The target is an FMN-binding protein with a flavin reductase domain, from Cellulomonas flavigena. Its site spans helices, strands and loops, and mixes many arginines with nonpolar side chains and stretches of accessible backbone.

Target sequence: MPRPSEARLTLPRPDVPGWAGSPGTGAGLRDVMRGFATGVCLATTYRDRQGDRQHDVLTVNSLTSLSLDPPLVAVSLRRDSAFLEDLKDSGAWAVSILAGGDSDVARSCARGRAARRDLVHELPASPGSATGALVMHGSSWLECVTWASFDVGDHVLVVGEVVALNERGEDQALVFLHSRFHAVE

The starting binder is a 69-residue minibinder: MDLLDLSDKQYDEGEKFMKENPEKLAPYKVDIDVFYFNSLEAYGLYGDDLEKVIEYLEKKKEEYERLQR

The two are predicted to dock like this:
């Protein structure tokens, strides 16, 4: 199936009453979104350099489902992300949905690139059979190949076609809310 | 958007800032995650302007304490 063209829709922009510009630099939108409880995932990808596969991992809470047929999900990544650069090179990635007991790994994989690269070799994870991207043992996970990407301001929305998956049995979910990790049944 | 939506450099610099100012930031360690994420966010907003960082952290400490009541 051909990939859709990367195109930005031109939509009308109404002149909203009372709008005076940004809703507040950094604080306004972040403050509102901090109250929007989310699940937590580890996103994984790799880059092959001279026959050497270099993995990376990043804690994300932007996973969203888009379509069942074809099976599509998306994550939102900063345009200047080193993780995104690797993902663009391979076109292969995975997401592992974290359980309530996983707050330590979630915290550790949210750090900067160097820290993530140091710990990625110690994760209880294996290359997925479809893509080679790491998947966490015992988790629900999705292996993805990039289907499309869209520049959306200072981020890139990366759409992946799910090519393999695993469903973990029922367990507590890891939730991020008000800058804290919570285990929620 | 990632948890804090900070660049790798901002994470590294923010952690360094926190390690270099332990006594000034100690009053705001009300919870390990709340302190960590709010301190990185404050650094992302204000850089090493400690007065503005502390003002931000005071606000977040009050919010945290209200949630605990």
């Amino acid at each position: 199936m051909p990939r859709p063209s990367e195109a930005r829709l031109t939509l009308p922009r109404p002149d909203v009453p009372g709008w005076a510009g940004s809703p507040g630099t950094g604080a306004g939108l972040r403050d509102v979104m901090r109250g929007f409880a989310t699940g937590v995932c580890l996103a994984t990808t790799y880059r092959d350099r001279q026959g050497d596969r270099q993995h990376d991992v990043l804690t994300v809470n932007s996973l969203t489902s888009l379509s069942l047929d074809p099976p599509l999900v998306a994550v939102s990544l900063r345009r200047d992300s080193a993780f995104l650069e690797d993902l663009k090179d391979s076109g292969a990635w995975a997401v592992s949905i974290l359980a309530g007991g996983d707050s330590d790994v979630a915290r550790s994989c949210a750090r900067g690139r160097a820290a993530r690269r140091d710990l990625v070799h110690e994760l209880p994870a294996s290359p997925g059979s479809a893509t080679g991207a790491l998947v966490m043992h015992g988790s629900s996970w999705l292996e993805c190949v990039t289907w499309a990407s869209f520049d959306v301001g200072d981020h890139v929305l990366v759409v992946g076609e799910v090519v393999a998956l695993n469903e973990r049995g029922e367990d507590q979910a890891l939730v991020f809310l008000h800058s804290r990790f919570h285990a929620v049944e | 958007m990632d948890l804090l939506d900070l660049s790798d450099k901002q994470y590294d610099e923010g952690e360094k800032f926190m390690k270099e100012n332990p006594e000034k930031l100690a009053p705001y360690k009300v919870d390990i995650d709340v302190f960590y994420f709010n301190s990185l966010e404050a650094y992302g907003l204000y850089g090493d302007d400690l007065e503005k960082v502390i003002e931000y952290l005071e606000k977040k400490k009050e919010e945290y304490e209200r949630l605990q009541r």

All structures and outcomes here come from computational modelling, and none has been tested experimentally. Each mutant is compared with the template, the best design up to that point.

In the starting binder, loop residue Ser7 grazes target Arg78 and Asp80, while Asp33 in helix 3 forms a salt bridge with target Arg107. What does p.Ser7Glu + p.Asp33Ile do?

Prediction: The mutant is predicted to bind far worse, and the template stays. No reliable bound arrangement emerges, so new contacts cannot be read. Losing the salt bridge or bringing an acid near target Asp80 could be responsible, but the changes are not tested separately.

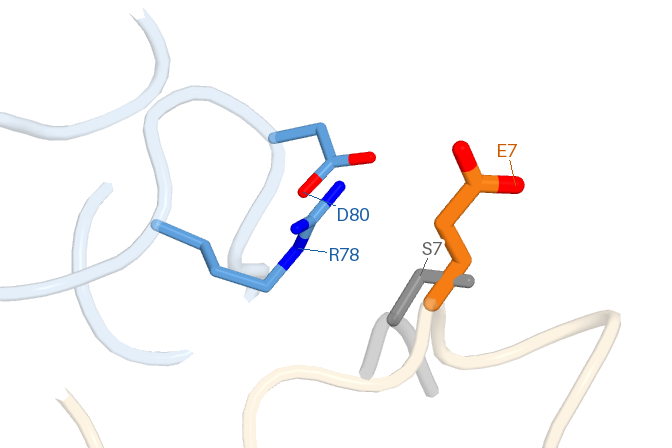
The p.Ser7Glu change beside target Arg78 and Asp80, with the old side chain in gray, the new one in orange and target residues in blue. Dashes in these pictures mark polar contacts in a single prediction; a bond that most other predictions lack is treated as absent in the text.

Binder Tyr11, in helix 1, rests against target Ala110 and Arg111. How does p.Tyr11Lys fare?

Prediction: Modelled binding is far better, and this mutant becomes the template. Lys11 lies along target Ala110, Arg111 and Gly112 and hydrogen-bonds to the Ala110 backbone. Its slim, flexible chain probably reaches a carbonyl that suits its amine, outweighing the like charge of nearby target Arg116. Elsewhere, binder Tyr56 gains a hydrogen bond to target Arg34.

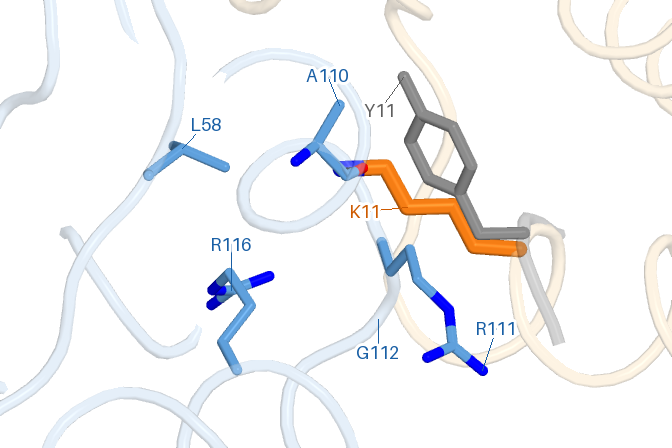
The p.Tyr11Lys change with target Ala110, Arg111, Gly112 and Arg116.

Binder loop residue Leu6 only brushes target Arg78, and Asp12 in helix 1 only brushes target Gly112. What follows from p.Leu6Ile + p.Asp12Gly?

Prediction: Expected binding is about the same, so neither change is kept. Ile6 still skims Arg78, and Gly12 makes no lasting contact. Both positions seem peripheral, although opposing effects could cancel.

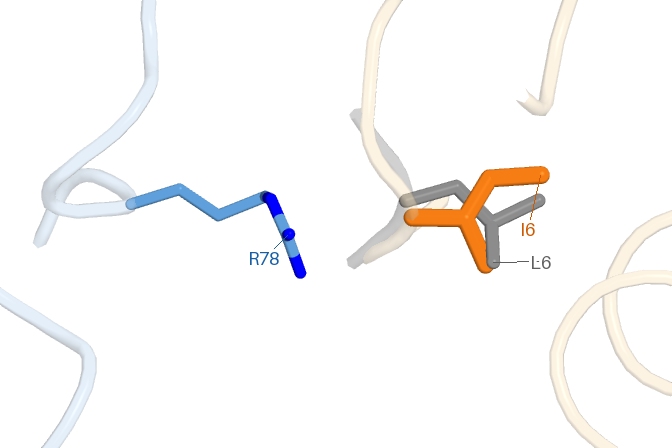
The p.Leu6Ile change next to target Arg78.

Binder Asn38, in helix 3, lightly touches target Ser179. Binder Lys60, in helix 4, forms a salt bridge with target Asp31 but sits near the positive target Arg34. What is the effect of p.Asn38Val + p.Lys60Ile?

Prediction: The pair is predicted to bind better and is carried forward in the new template. Val38 grazes Ser179, and Ile60 grazes Arg34. Binder Lys59 takes over the salt bridge to target Asp31, and binder Val34 gains a backbone-to-backbone hydrogen bond with Ser179. Relieving repulsion while preserving a bridge may explain the gain, but neither change can be credited alone.

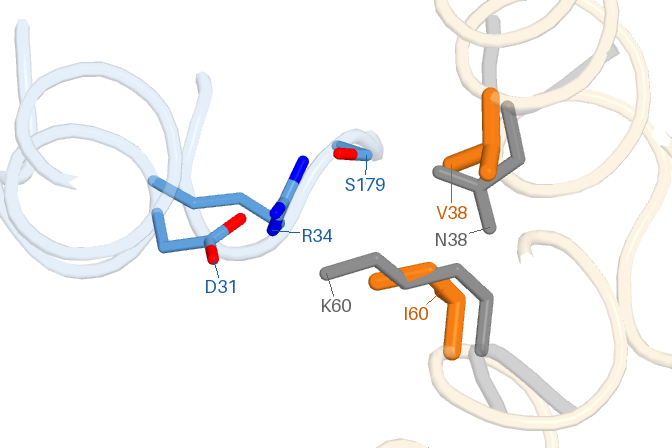
The p.Asn38Val and p.Lys60Ile changes with target Asp31, Arg34 and Ser179.

Binder Asp8, in helix 1, sits against target Gly112 and Arg113, hydrogen-bonds to the Arg113 backbone and forms a salt bridge with target Arg116. How does p.Asp8Asn compare?

Prediction: It binds worse in the model and is set aside. Asn8 keeps the packing and the bond to the backbone, but offers Arg116 only a neutral hydrogen bond. With shape nearly unchanged, the missing negative charge is the likely cause.

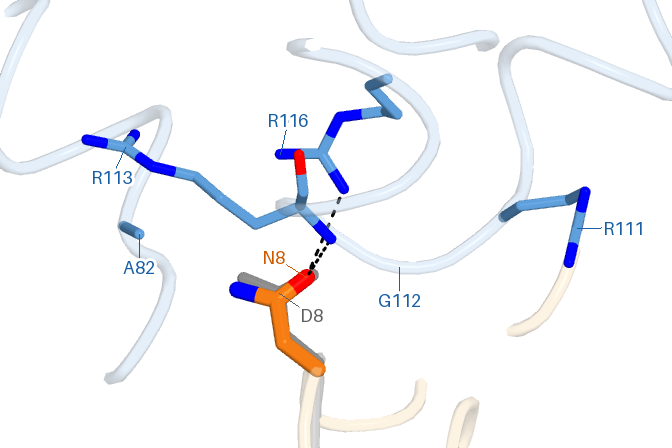
The p.Asp8Asn change among target Gly112, Arg113 and Arg116.

Binder Asp33 now lies against target Arg180 and Phe181 as well as pairing with Arg107. What happens with p.Asp33Glu?

Prediction: Worse binding is predicted, and Asp33 stays. Glu33 keeps the salt bridge and adds a hydrogen bond to the Phe181 backbone, but binder Val34 loses its backbone bond with target Ser179. The longer side chain may nudge helix 3 out of position, so matching the charge seems insufficient.

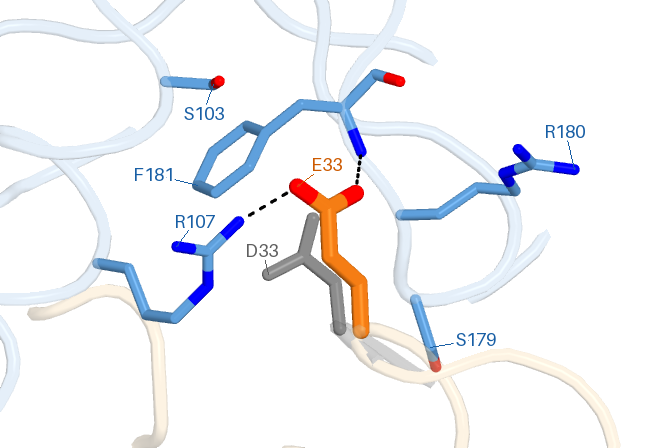
The p.Asp33Glu change with target Arg107, Ser179, Arg180 and Phe181.

Binder Asp12 has only a glancing contact with target Gly112, as does Glu63, in helix 4, with target Arg34. What comes of p.Asp12Glu + p.Glu63Ala?

Prediction: This combination is expected to bind worse and is dropped. Glu12 skims target Gly112, Arg113 and Ala114, while Ala63 has no consistent contact. Such faint contacts do not explain the decline or show which change causes it.

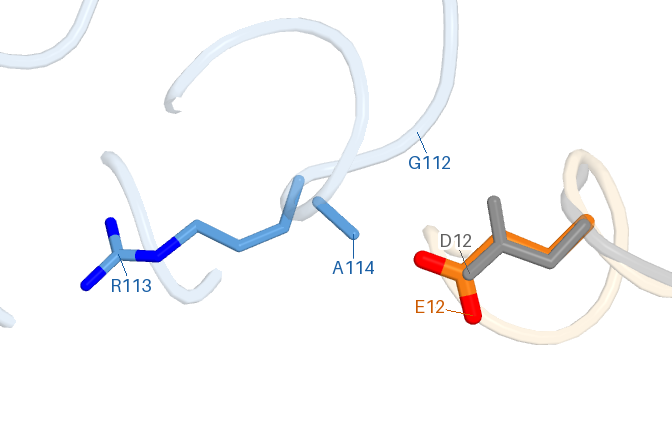
The p.Asp12Glu change near target Gly112, Arg113 and Ala114.

Binder Leu6 sits at the fringe of the interface, just reaching target Arg78. What does p.Leu6Arg do?

Prediction: Computed binding is far worse, so the template keeps leucine. Arg6 places a positive charge close to target Arg30, and repulsion is the probable reason. Even a position with little contact can apparently be sensitive to charge.

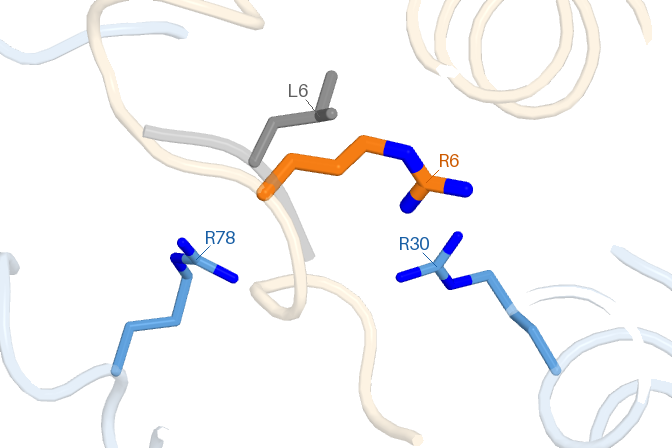
The p.Leu6Arg change with target Arg30 and Arg78.

Binder Leu67, in helix 4, leans on target His178. How does p.Leu67Ile fare?

Prediction: The model shows little difference in binding, and the template stands. Ile67 meets His178 too, suggesting that either branched nonpolar side chain serves.

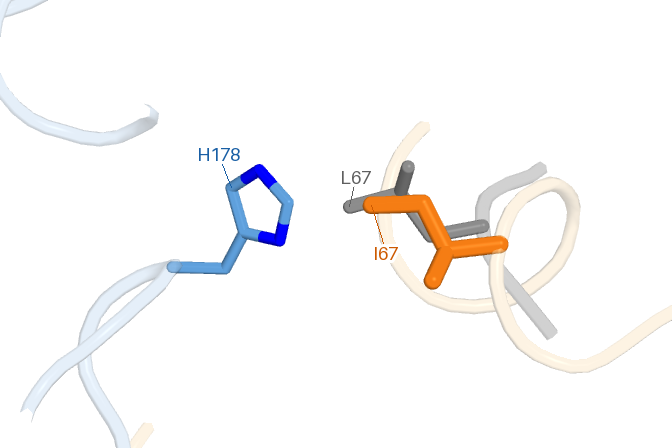
The p.Leu67Ile change against target His178.

Binder Leu45, in helix 3, makes slight contact with target Arg30. What is the result of p.Leu45Gln?

Prediction: Predicted binding is essentially unchanged, and the change is not adopted. Gln45 brushes target Ala27 instead. This position probably lies too far out for its polarity to matter much.

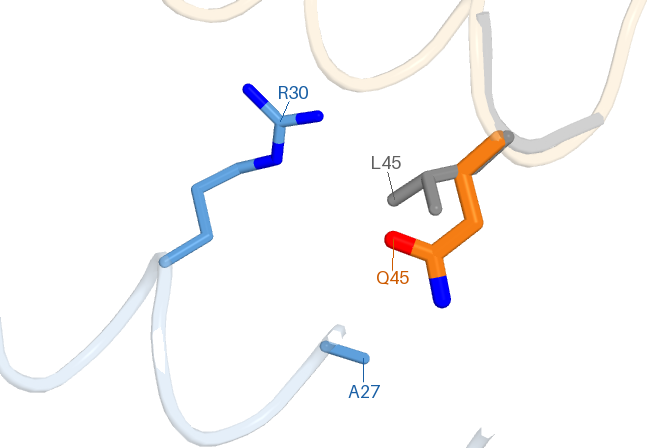
The p.Leu45Gln change near target Ala27 and Arg30.

Binder Glu63 just reaches target Arg34. What follows from p.Glu63Gln?

Prediction: The mutant is expected to bind about as well as the template, which is retained. Gln63 has the same light contact. Unlike Asp8, this acid forms no salt bridge, which may be why its charge is dispensable.

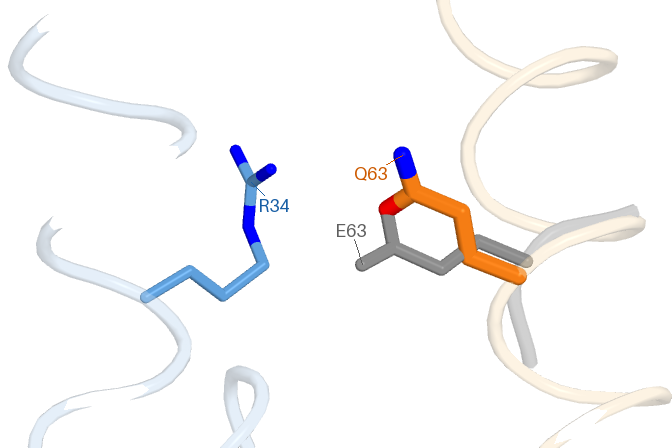
The p.Glu63Gln change beside target Arg34.

Binder loop residue Leu3 nestles against target Thr59, Asn61, Phe176 and Phe181, and shares a backbone hydrogen bond with Thr59. What is the effect of p.Leu3Val?

Prediction: Binding comes out about level in the model, and Leu3 remains. Val3 still touches Thr59, Asn61 and Phe176, but loses Phe181 and the hydrogen bond. Binder Phe37 gains contact with target Arg107. The remaining packing appears sufficient for a smaller nonpolar residue.

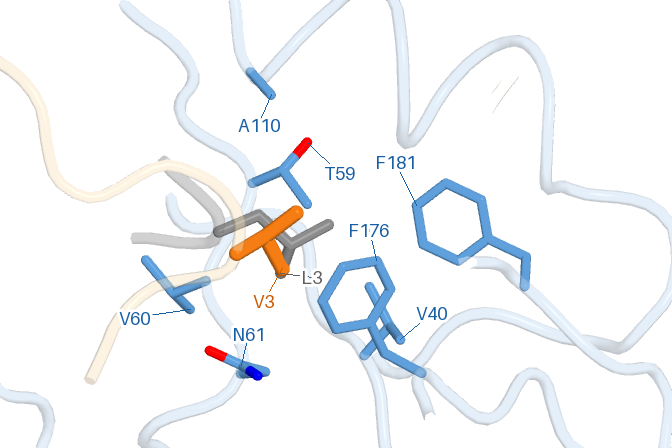
The p.Leu3Val change with target Thr59, Asn61, Phe176 and Phe181.

Binder Lys11 runs along target Ala110, Arg111 and Gly112, bonding to the Ala110 backbone near Arg116. With positions 38 and 60 now altered, what does p.Lys11Tyr do?

Prediction: The reversion is predicted to bind far worse and is discarded. Tyr11 touches Arg111 and Gly112 but lacks the bond to Ala110. Binder Asp8 also loses contact with Gly112, and binder Asp5 loses its hydrogen bond to target His155. The bulky ring may shift how this end of the binder sits.

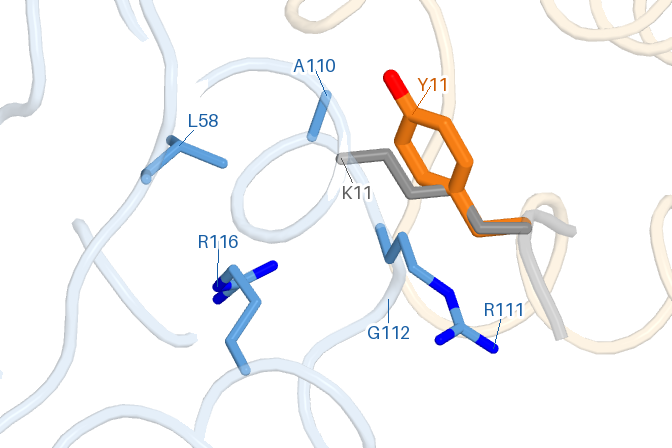
The p.Lys11Tyr change with target Ala110, Arg111, Gly112 and Arg116.

Binder Asp2, in the N-terminal loop, rests on target Leu58. How does p.Asp2Asn compare?

Prediction: Better binding is predicted, making this the new template. Asn2 lies against target Val60 and hydrogen-bonds to the backbones of Asn61, Ser62 and Ser76, and to the Ser62 side chain. Binder Met1 gains contact with target Met33, and the backbone of binder Leu3 bonds to Asn61. An amide both donates and accepts hydrogen bonds, which probably suits this uncharged, backbone-lined spot better than a carboxylate.

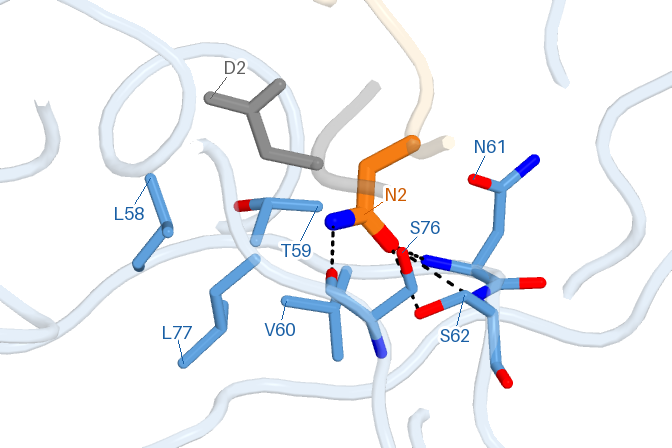
The p.Asp2Asn change among target Leu58, Val60, Asn61, Ser62 and Ser76.

With Asn2 in place, binder Lys11 still bonds to the target Ala110 backbone and lies against Arg111 and Gly112. What does p.Lys11Tyr do in this setting?

Prediction: The mutant binds far worse in the model, and Lys11 stays. Tyr11 contacts Ala110, Arg111 and Gly112, but hydrogen-bonds to the Arg111 backbone instead. Binder Asp8 again loses Gly112, and binder Met1 loses target Met33. A substitute hydrogen bond apparently cannot make up for the way lysine fits against Ala110.

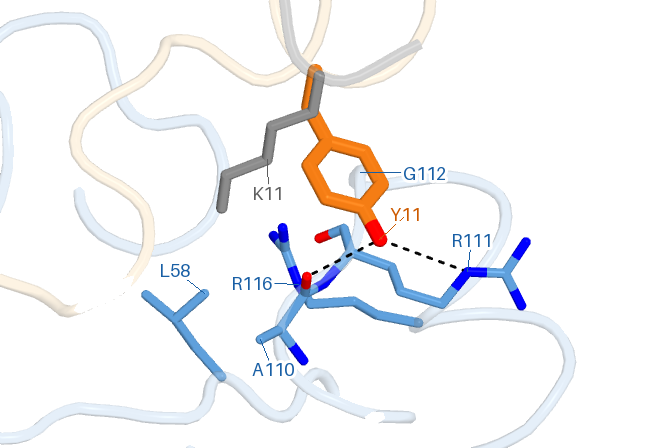
The p.Lys11Tyr change in the Asn2 template, with target Ala110, Arg111, Gly112 and Arg116.

The best design overall carries p.Asp2Asn + p.Tyr11Lys + p.Asn38Val + p.Lys60Ile. It is predicted to bind far better than the starting binder, with a confidently modelled interface.

Final sequence: MNLLDLSDKQKDEGEKFMKENPEKLAPYKVDIDVFYFVSLEAYGLYGDDLEKVIEYLEKIKEEYERLQR

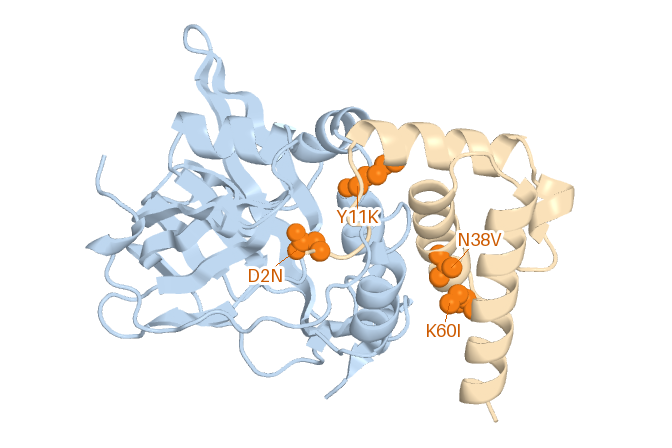
The final complex, with the target in pale blue, the binder in pale orange and the side chains that differ from the start as orange spheres.

For this target, the predictions favor a binder that satisfies exposed backbone and places its charges precisely. Binder position 2 prefers a neutral amide beside target Asn61, Ser62 and Ser76, and position 11 strongly prefers lysine, reaching the Ala110 backbone. Aspartate is favored at position 8, facing target Arg116, and at position 33, facing target Arg107. Nonpolar residues suit position 3, by target Phe176, and position 67, by target His178, with some freedom in shape. Valine at 38 and isoleucine at 60 are supported only as a pair.

The modelled interface also rests on binder residues that are never varied: Asp5 at target Arg30, Arg78 and His155, Val34 and Phe37 along the stretch from target Phe176 to Phe181, and the salt bridges from Glu15, Glu41 and Lys59 to target Arg111, Arg34 and Asp31, respectively. Binder positions 45 and 63 tolerate glutamine without gain. The predictions argue against arginine at 6, tyrosine at 11, neutralizing Asp8, lengthening Asp33, and the combinations of Glu7 with Ile33 and Glu12 with Ala63.